# Side-chain replacements in a minibinder against a glutamine ABC transporter

The target is a glutamine ABC transporter from Pasteurellaceae, or possibly one domain of it.

Target sequence: MNEQTYAMQLMKDCIPIFTVLADENRHLILKLLLDRGAMNVNQITEQLHLSRPAVSHHLKIMLQANAVSVEQIGKERFYRLAMKEEIEKIGKLVELMRQYCPSQSA

Starting binder, 85 residues: SRILVLMELGSKLAKILERGESDEDFERALREAREYYEENKDELSEEVREVVEEAFSWARFFLSAGPGPIAAAAAFLARIFYAMR

Predicted starting complex, target first:
Amino acid sequence: MNEQTYAMQLMKDCIPIFTVLADENRHLILKLLLDRGAMNVNQITEQLHLSRPAVSHHLKIMLQANAVSVEQIGKERFYRLAMKEEIEKIGKLVELMRQYCPSQSA
Amino acid sequence: SRILVLMELGSKLAKILERGESDEDFERALREAREYYEENKDELSEEVREVVEEAFSWARFFLSAGPGPIAAAAAFLARIFYAMR
């Protein structure tokens, strides 16, 4: 795979994680998980002005984008930030883009 | 704070990815992102400011070079997201 095709594919692979930032409620969820660690849906809902189904919907989007992971502990599902692999992919994309984009500031 | 400023900058371009808007909408989003950055850059270190300027530069490059506004938004977001780590 040549570098241009790889960069475009990597860019496409990162779009879901970038789209997580499009909704202000997901910013709030990210902030909560960053500050407090793992939380279940009820704990998150208590901190927001959203219904429990709306919070669950946002967590599903974030899970599908690999922004969070979920663990079953007893009867409860706990969500936590889990972006290490996504950050590594983004780092590769940044490095490739730095190679293709001229240094405009200099 | 740094994280809040970067998330807000990112959101302005992430909405383009989510909604599939026109080139004109992308240009407006980029202008709004620039205005927000200029108003809030005192919350950022010089190192982070240089990263944000690079993100704007990449967005302009990809828009002009042909892949279009989706690629330009993704380039911006890649740089911003990596700065949040």

The site is mostly helical, combining target residues from M8 to L34 with others from I87 to Q104. All structures and binding effects here are computed, not measured. Each trial alters the incumbent, the best binder so far, and is compared with it.

## Trial 1

The binder's W58, in helix 3, rests against target V94, M97, R98 and C101. Is W to M at position 58 predicted to leave less affinity?

Yes, far less. The variant finds no reliable placement. Methionine probably cannot reproduce the ring's broad contact in this setting.

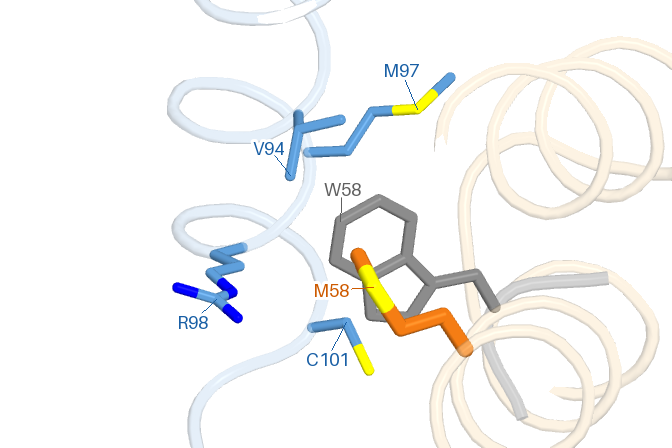
W to M at position 58 beside target V94, M97, R98 and C101, with the old side chain gray, the new one orange and target residues blue. The close-ups each come from a single predicted structure, whose polar contacts are dashed; the text goes by what most predictions agree on, which may be fewer bonds.

## Trial 2

Binder E18 (helix 1) touches target T19 and A22 and forms a salt bridge with R26, while binder A75 (helix 4) touches target M97. With E to S at position 18 and A to E at 75, is modelled binding tighter, looser or the same?

Much looser, with no dependable docking. Serine cannot form the salt bridge, and glutamate brings charge to a nonpolar contact. Either could be responsible.

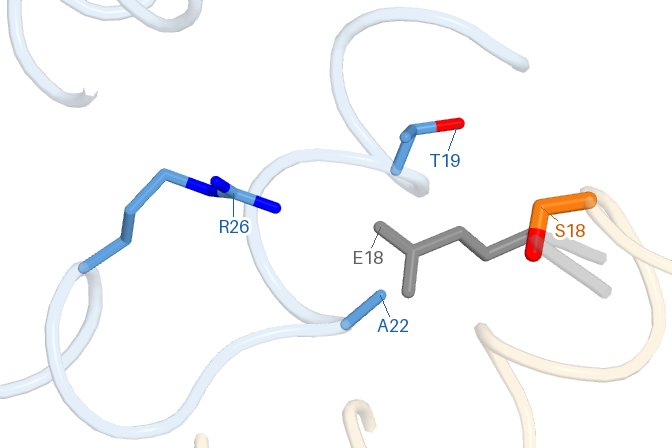
E to S at position 18, with target T19, A22 and R26.

## Trial 3

Binder S57, in helix 3, lies against target Q104. Does S to Y at position 57 improve predicted binding?

No, it makes it much worse, and the complex becomes uncertain. A large ring may not fit this close to the target's tail.

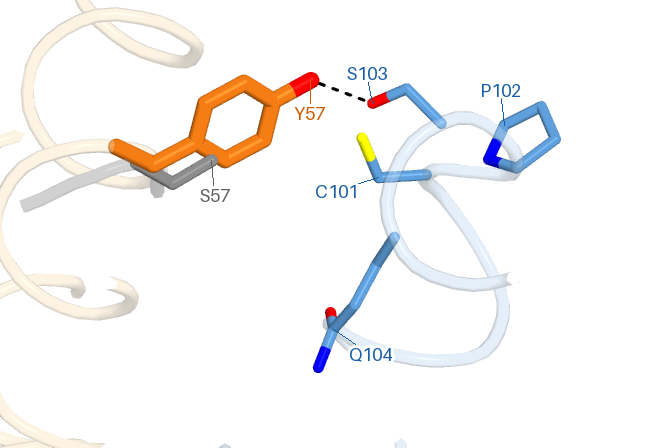
S to Y at position 57, with target C101, P102, S103 and Q104.

## Trial 4

In binder helix 4, L77 touches target F18, R79 meets V94 near the like-charged R98, and F81 nestles among I17, F18, L21, M83, I87 and I90. The binder's loop residue R85 touches target I87. Is predicted binding tighter or looser after L to R at position 77, R to Q at 79, F to L at 81 and R to E at 85?

Far looser, with no settled arrangement. Disturbing the nonpolar cover over target F18 is one plausible cause among several.

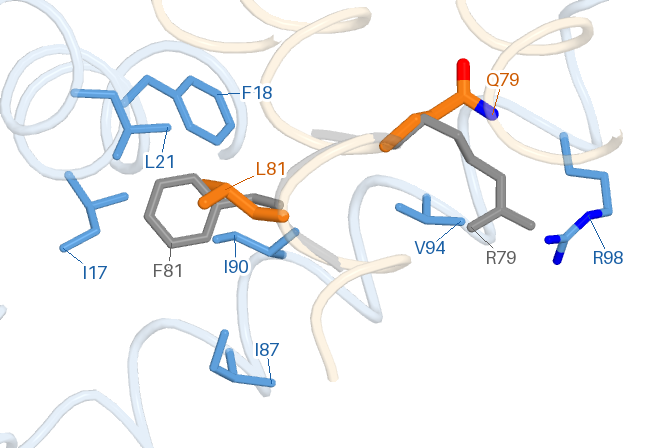
F to L at 81 and R to Q at 79, overlaid on the earlier pose, with target I17, F18, L21, I87, I90, V94 and R98.

## Trial 5

Binder L17 (helix 1) contacts target I15 and F18, and binder A71 (helix 4) contacts target M11. Do L to S at position 17 and A to V at 71 favor or disfavor modelled binding?

They strongly disfavor it, and the binder's position becomes doubtful. Serine gives up hydrophobic surface, while valine may crowd M11.

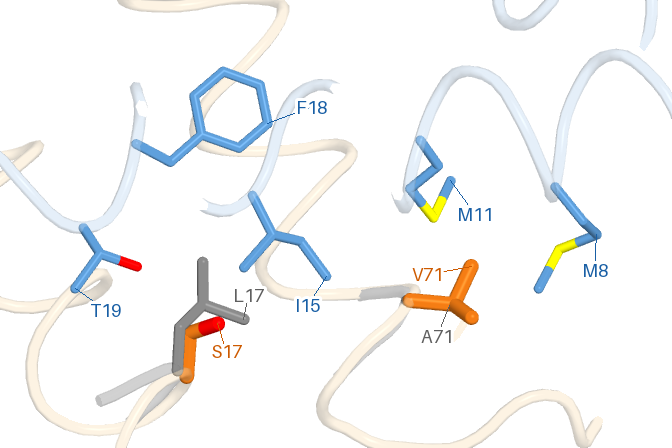
L to S at 17 and A to V at 71, overlaid on the earlier pose, with target M8, M11, I15, F18 and T19.

## Trial 6

Binder A14 (helix 1) sits against target L21 and A22, and binder E54 (helix 3) pairs with target R98. With A to V at position 14 and E to M at 54, is less affinity expected?

Yes, much less, and no convincing complex forms. Valine may be too wide for the gap, and methionine forfeits a salt bridge.

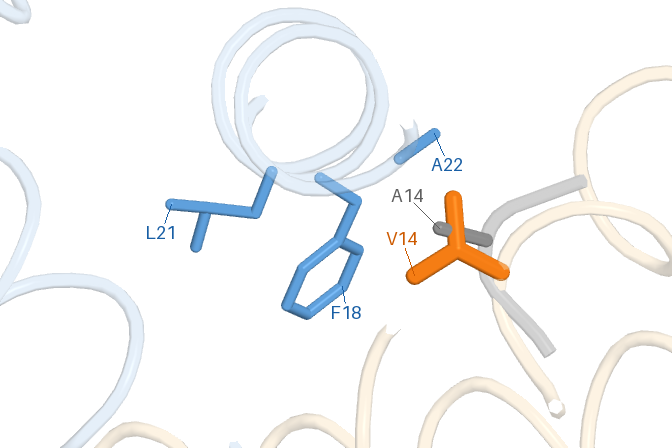
A to V at position 14, with target F18, L21 and A22.

## Trial 7

Binder A78, in helix 4, touches target F18 and L93. What is the computed verdict on A to F at position 78: tighter, looser or the same?

Far looser, with no trustworthy fit. This lone replacement suggests that the helix lies too close to the target to admit a ring here.

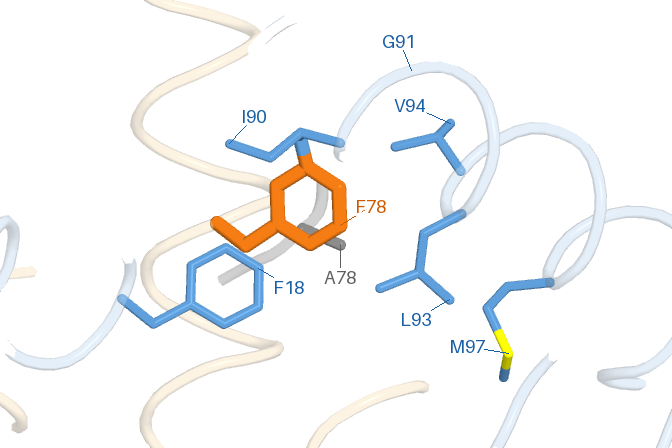
A to F at position 78, with target F18, I90, G91, L93, V94 and M97.

## Trial 8

Binder E8, in helix 1, lies near the target's similarly negative E24. Does E to R at position 8 improve predicted binding?

Yes. R8 only grazes target H27, so the gain probably comes from relieving repulsion. This variant becomes the incumbent.

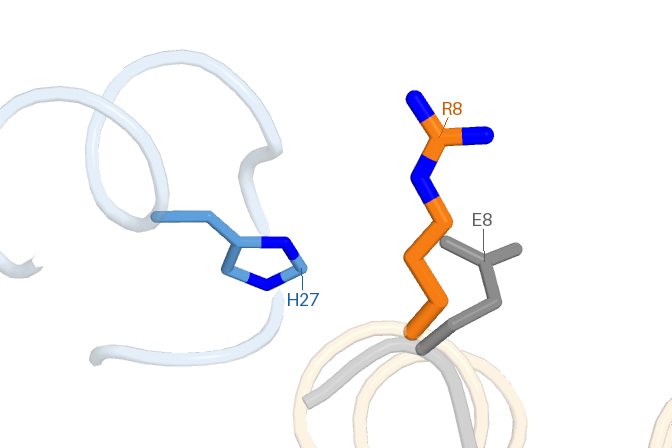
E to R at position 8, with target H27.

## Trial 9

In binder helix 1, M7 contacts target L21, H27 and L30, and S11 brushes L21 and H27. Binder L17 and L77 both touch target F18. Is modelled binding tighter or looser after M to R at position 7, S to R at 11, L to Q at 17 and L to Y at 77?

Much looser, with no reliable docking. Charged and polar groups may suit these largely hydrophobic contacts poorly, though no replacement can be singled out.

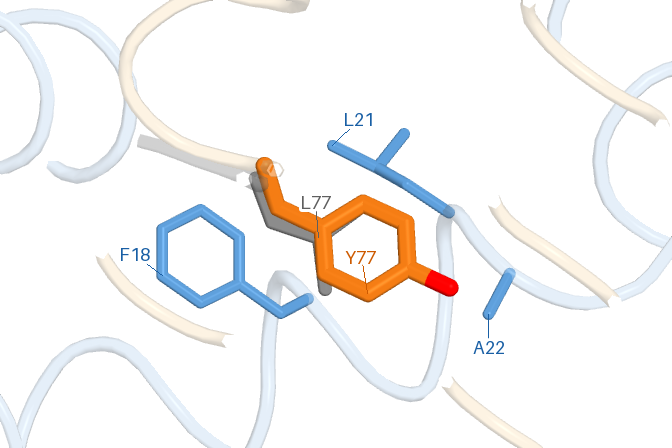
L to Y at position 77, with target F18, L21 and A22.

## Trial 10

Binder L77 touches target F18, and binder Y82, also in helix 4, covers target I87, I90, G91 and V94. Do L to H at position 77 and Y to E at 82 favor or disfavor predicted binding?

Together they strongly disfavor it, leaving the placement unresolved. A more polar neighbor may suit F18 badly, but the two effects cannot be separated.

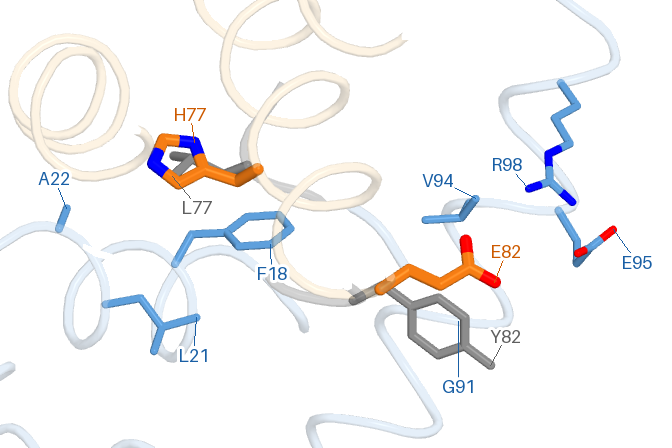
Y to E at 82 and L to H at 77, with target F18, L21, A22, G91, V94, E95 and R98.

## Trial 11

Binder L4 (helix 1) touches target K31, and binder F61 (helix 3) meets C101 and P102. Binder A75 touches target M97, and binder R79 lies by V94 and R98. With L to Y at position 4, F to I at 61, A to I at 75 and R to E at 79, is less affinity predicted?

Yes, far less. Y4 has no lasting contact, while I61, I75 and E79 keep target P102, M97 and V94 respectively. Binder R8 gains a salt bridge to target E24, but binder W58 loses V94, and binder F81 and Y82 lose I87. The weakened hydrophobic packing likely outweighs the new charge pair.

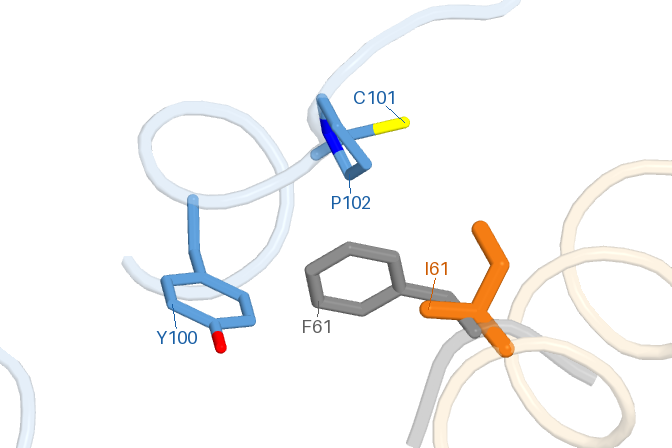
F to I at position 61, with target Y100, C101 and P102.

## Trial 12

Binder L4 touches target K31, binder A14 meets L21 and A22, binder A78 meets F18 and L93, and binder F81 fills the patch around I90. After L to D at position 4, A to L at 14, A to W at 78 and F to Y at 81, is computed binding tighter, looser or the same?

Much looser, with no credible complex. Crowding at 78 would agree with trial 7, although the other replacements may contribute.

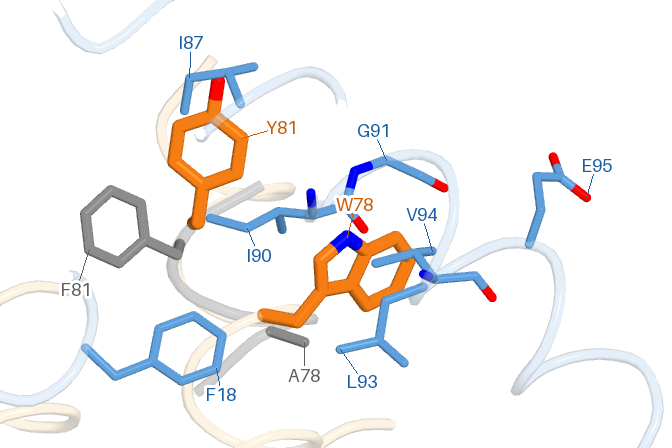
F to Y at 81 and A to W at 78, overlaid on the earlier pose, with target F18, I87, I90, G91, L93, V94 and E95.

## Trial 13

Binder F61 rests on target C101 and P102, and binder R79 touches V94 beside the positive R98. Do F to S at position 61 and R to F at 79 improve modelled binding?

Yes. S61 makes no steady contact, but F79 lies against target V94, M97 and R98. Binder Y82 gains packing and a hydrogen bond with R98, while binder W58 loses V94 and R98, and binder F62 loses M97. Exchanging repulsion for aromatic packing plausibly helps, though neither replacement is tested alone. Both enter the incumbent.

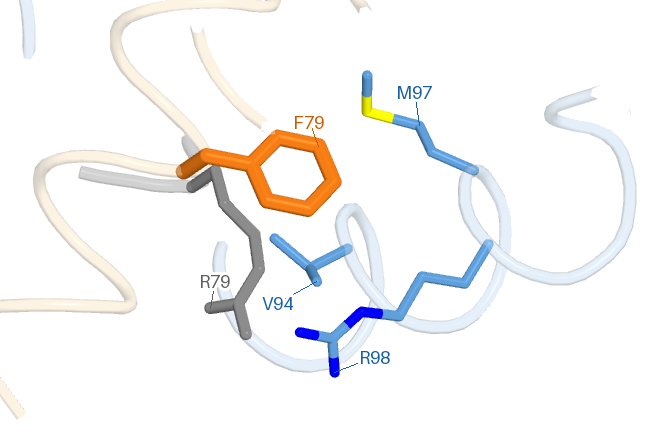
R to F at position 79, with target V94, M97 and R98.

## Trial 14

Binder K15 (helix 1) touches target A22, and binder L77 and A78 meet F18, with A78 also reaching L93. Binder Y82 contacts target V94 and hydrogen-bonds to R98. Is predicted binding tighter or looser after K to Y at position 15, L to V at 77, A to V at 78 and Y to I at 82?

Far looser, with no clear binding mode. Valine and isoleucine branch close to the backbone, which may distort the fit of helix 4.

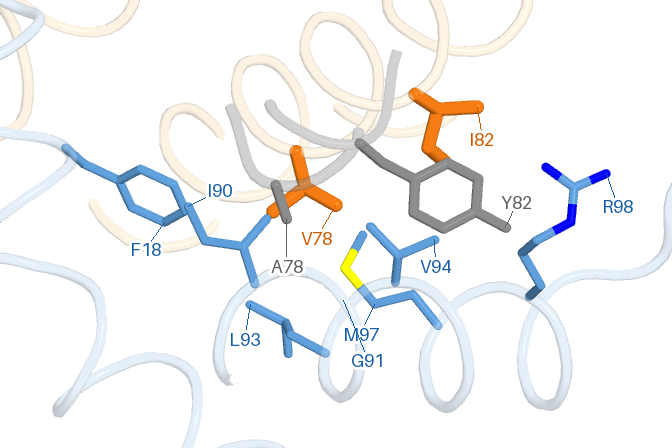
A to V at 78 and Y to I at 82, with target F18, I90, G91, L93, V94, M97 and R98.

## Trial 15

Binder L17 touches target F18, and binder F79 spans target V94, M97 and R98. Do L to F at position 17 and F to E at 79 favor or disfavor computed binding?

They strongly disfavor it. F17 reaches target I15 as well as F18, E79 forms a salt bridge with R98, and binder W58 regains R98. However, binder A78 loses target F18 and binder Y82 loses its hydrogen bond. The charge pair seems a poor substitute for the ring.

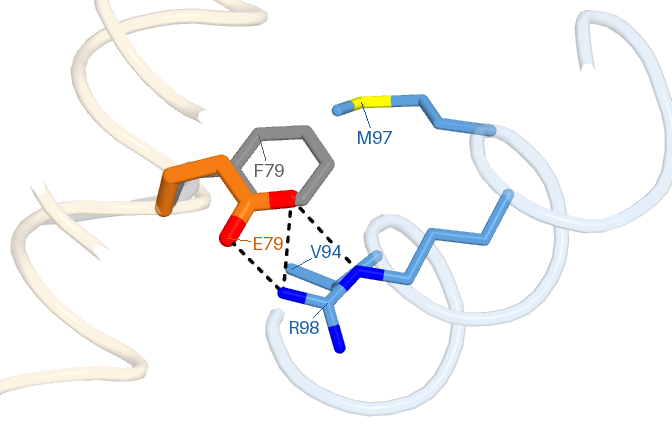
F to E at position 79, with target V94, M97 and R98.

## Trial 16

Binder F79 covers target V94, M97 and R98, and binder F81 meets I17, F18, L21 and I90. With F to D at position 79 and F to M at 81, is less affinity expected?

Yes, much less. D79 pairs with target R98, and M81 keeps its neighbors except I17. Binder R8 and W58 gain some packing, but binder W58, F62 and Y82 lose target M97, M11 and V94 respectively. Again, a salt bridge apparently cannot repay lost nonpolar contact.

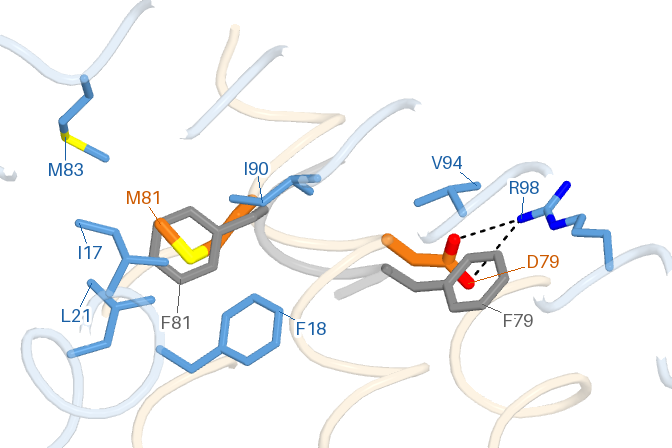
F to M at 81 and F to D at 79, with target I17, F18, L21, M83, I90, V94 and R98.

## Trial 17

Binder K12 (helix 1) has no persistent target contact, and binder W58 touches target M97, Y100 and C101. Binder A74 (helix 4) meets target M11 and F18, and binder Y82 touches V94 and hydrogen-bonds to R98. After K to P at position 12, W to Q at 58, A to S at 74 and Y to E at 82, is predicted binding tighter, looser or the same?

Tighter, and all four enter the incumbent. Q58 hydrogen-bonds to the backbone of target M97, S74 keeps both neighbors, E82 keeps V94, and P12 stays out of contact. Binder S11 gains a hydrogen bond to the backbone of target L21, binder L4 reaches H27, and binder F62 regains M97.

Glutamine offers a bond that methionine could not in trial 1, and F79 may now make large rings at 58 and 82 dispensable. The contacts do not explain why proline, usually disruptive in a helix, is tolerated.

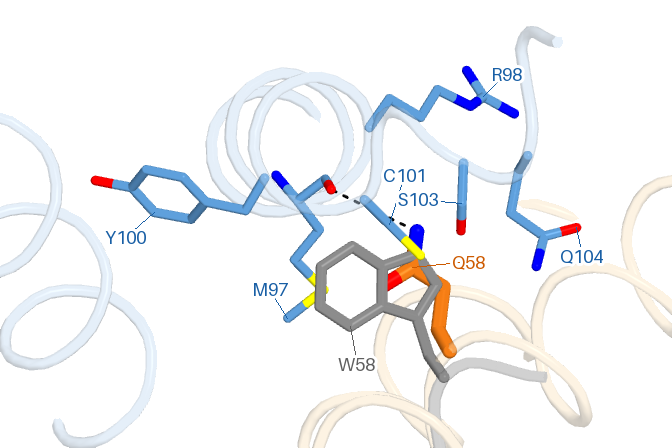
W to Q at position 58, with target M97, R98, Y100, C101, S103 and Q104.

## Trial 18

Binder E18 touches target T19 and A22 and pairs with R26. In binder helix 4, I70 skims target I15, L77 touches F18, and F79 covers V94, M97 and R98. Do E to Y at position 18, I to E at 70, L to N at 77 and F to R at 79 improve modelled binding?

No, they make it far worse, and the docking becomes unreliable. A lost salt bridge, reduced hydrophobic cover and renewed repulsion with R98 could all contribute.

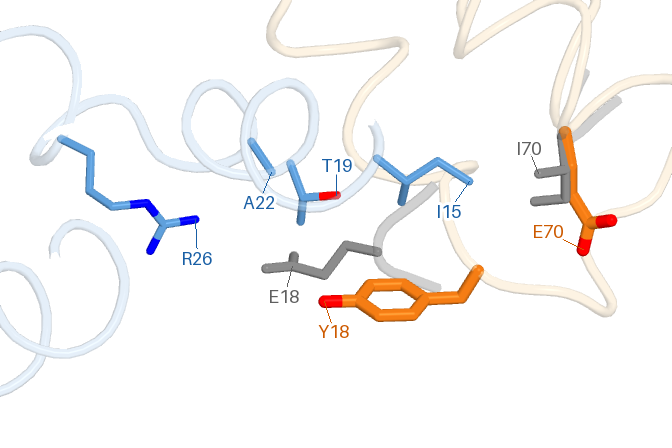
E to Y at 18 and I to E at 70, overlaid on the earlier pose, with target I15, T19, A22 and R26.

## The resulting design

The overall best is the trial 17 variant, which also carries the replacements from trials 8 and 13. It is predicted to bind far better than the start, with a confidently modelled interface.

Final binder: SRILVLMRLGSPLAKILERGESDEDFERALREAREYYEENKDELSEEVREVVEEAFSQARSFLSAGPGPIAAASAFLAFIFEAMR

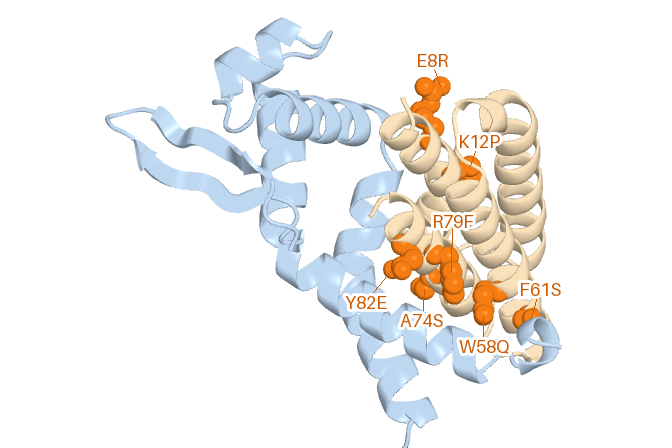
The final complex, with the target pale blue, the binder pale orange and side chains that differ from the start as orange spheres.

## What this target wants

The predictions favor hydrophobic cover over target F18 and L21 from binder M7, L17, L77 and F81, and an aromatic ring at binder position 79 across target V94, M97 and R98. Binder A14, S57, A75 and A78 appear best kept small. Single replacements support this at 57 and 78, while most other preferences rest on combined changes.

Around that core, the best model has salt bridges from binder E18 to target R26 and from binder E54 to target R98. Binder S11 and Q58 hydrogen-bond to the target's backbone, and arginine is favored over glutamate at binder position 8, near target E24.

The predictions argue against like charges near target E24 or R98, bulk where the helices approach closely, polar replacements at binder position 77, and trading the ring at 79 for a salt bridge.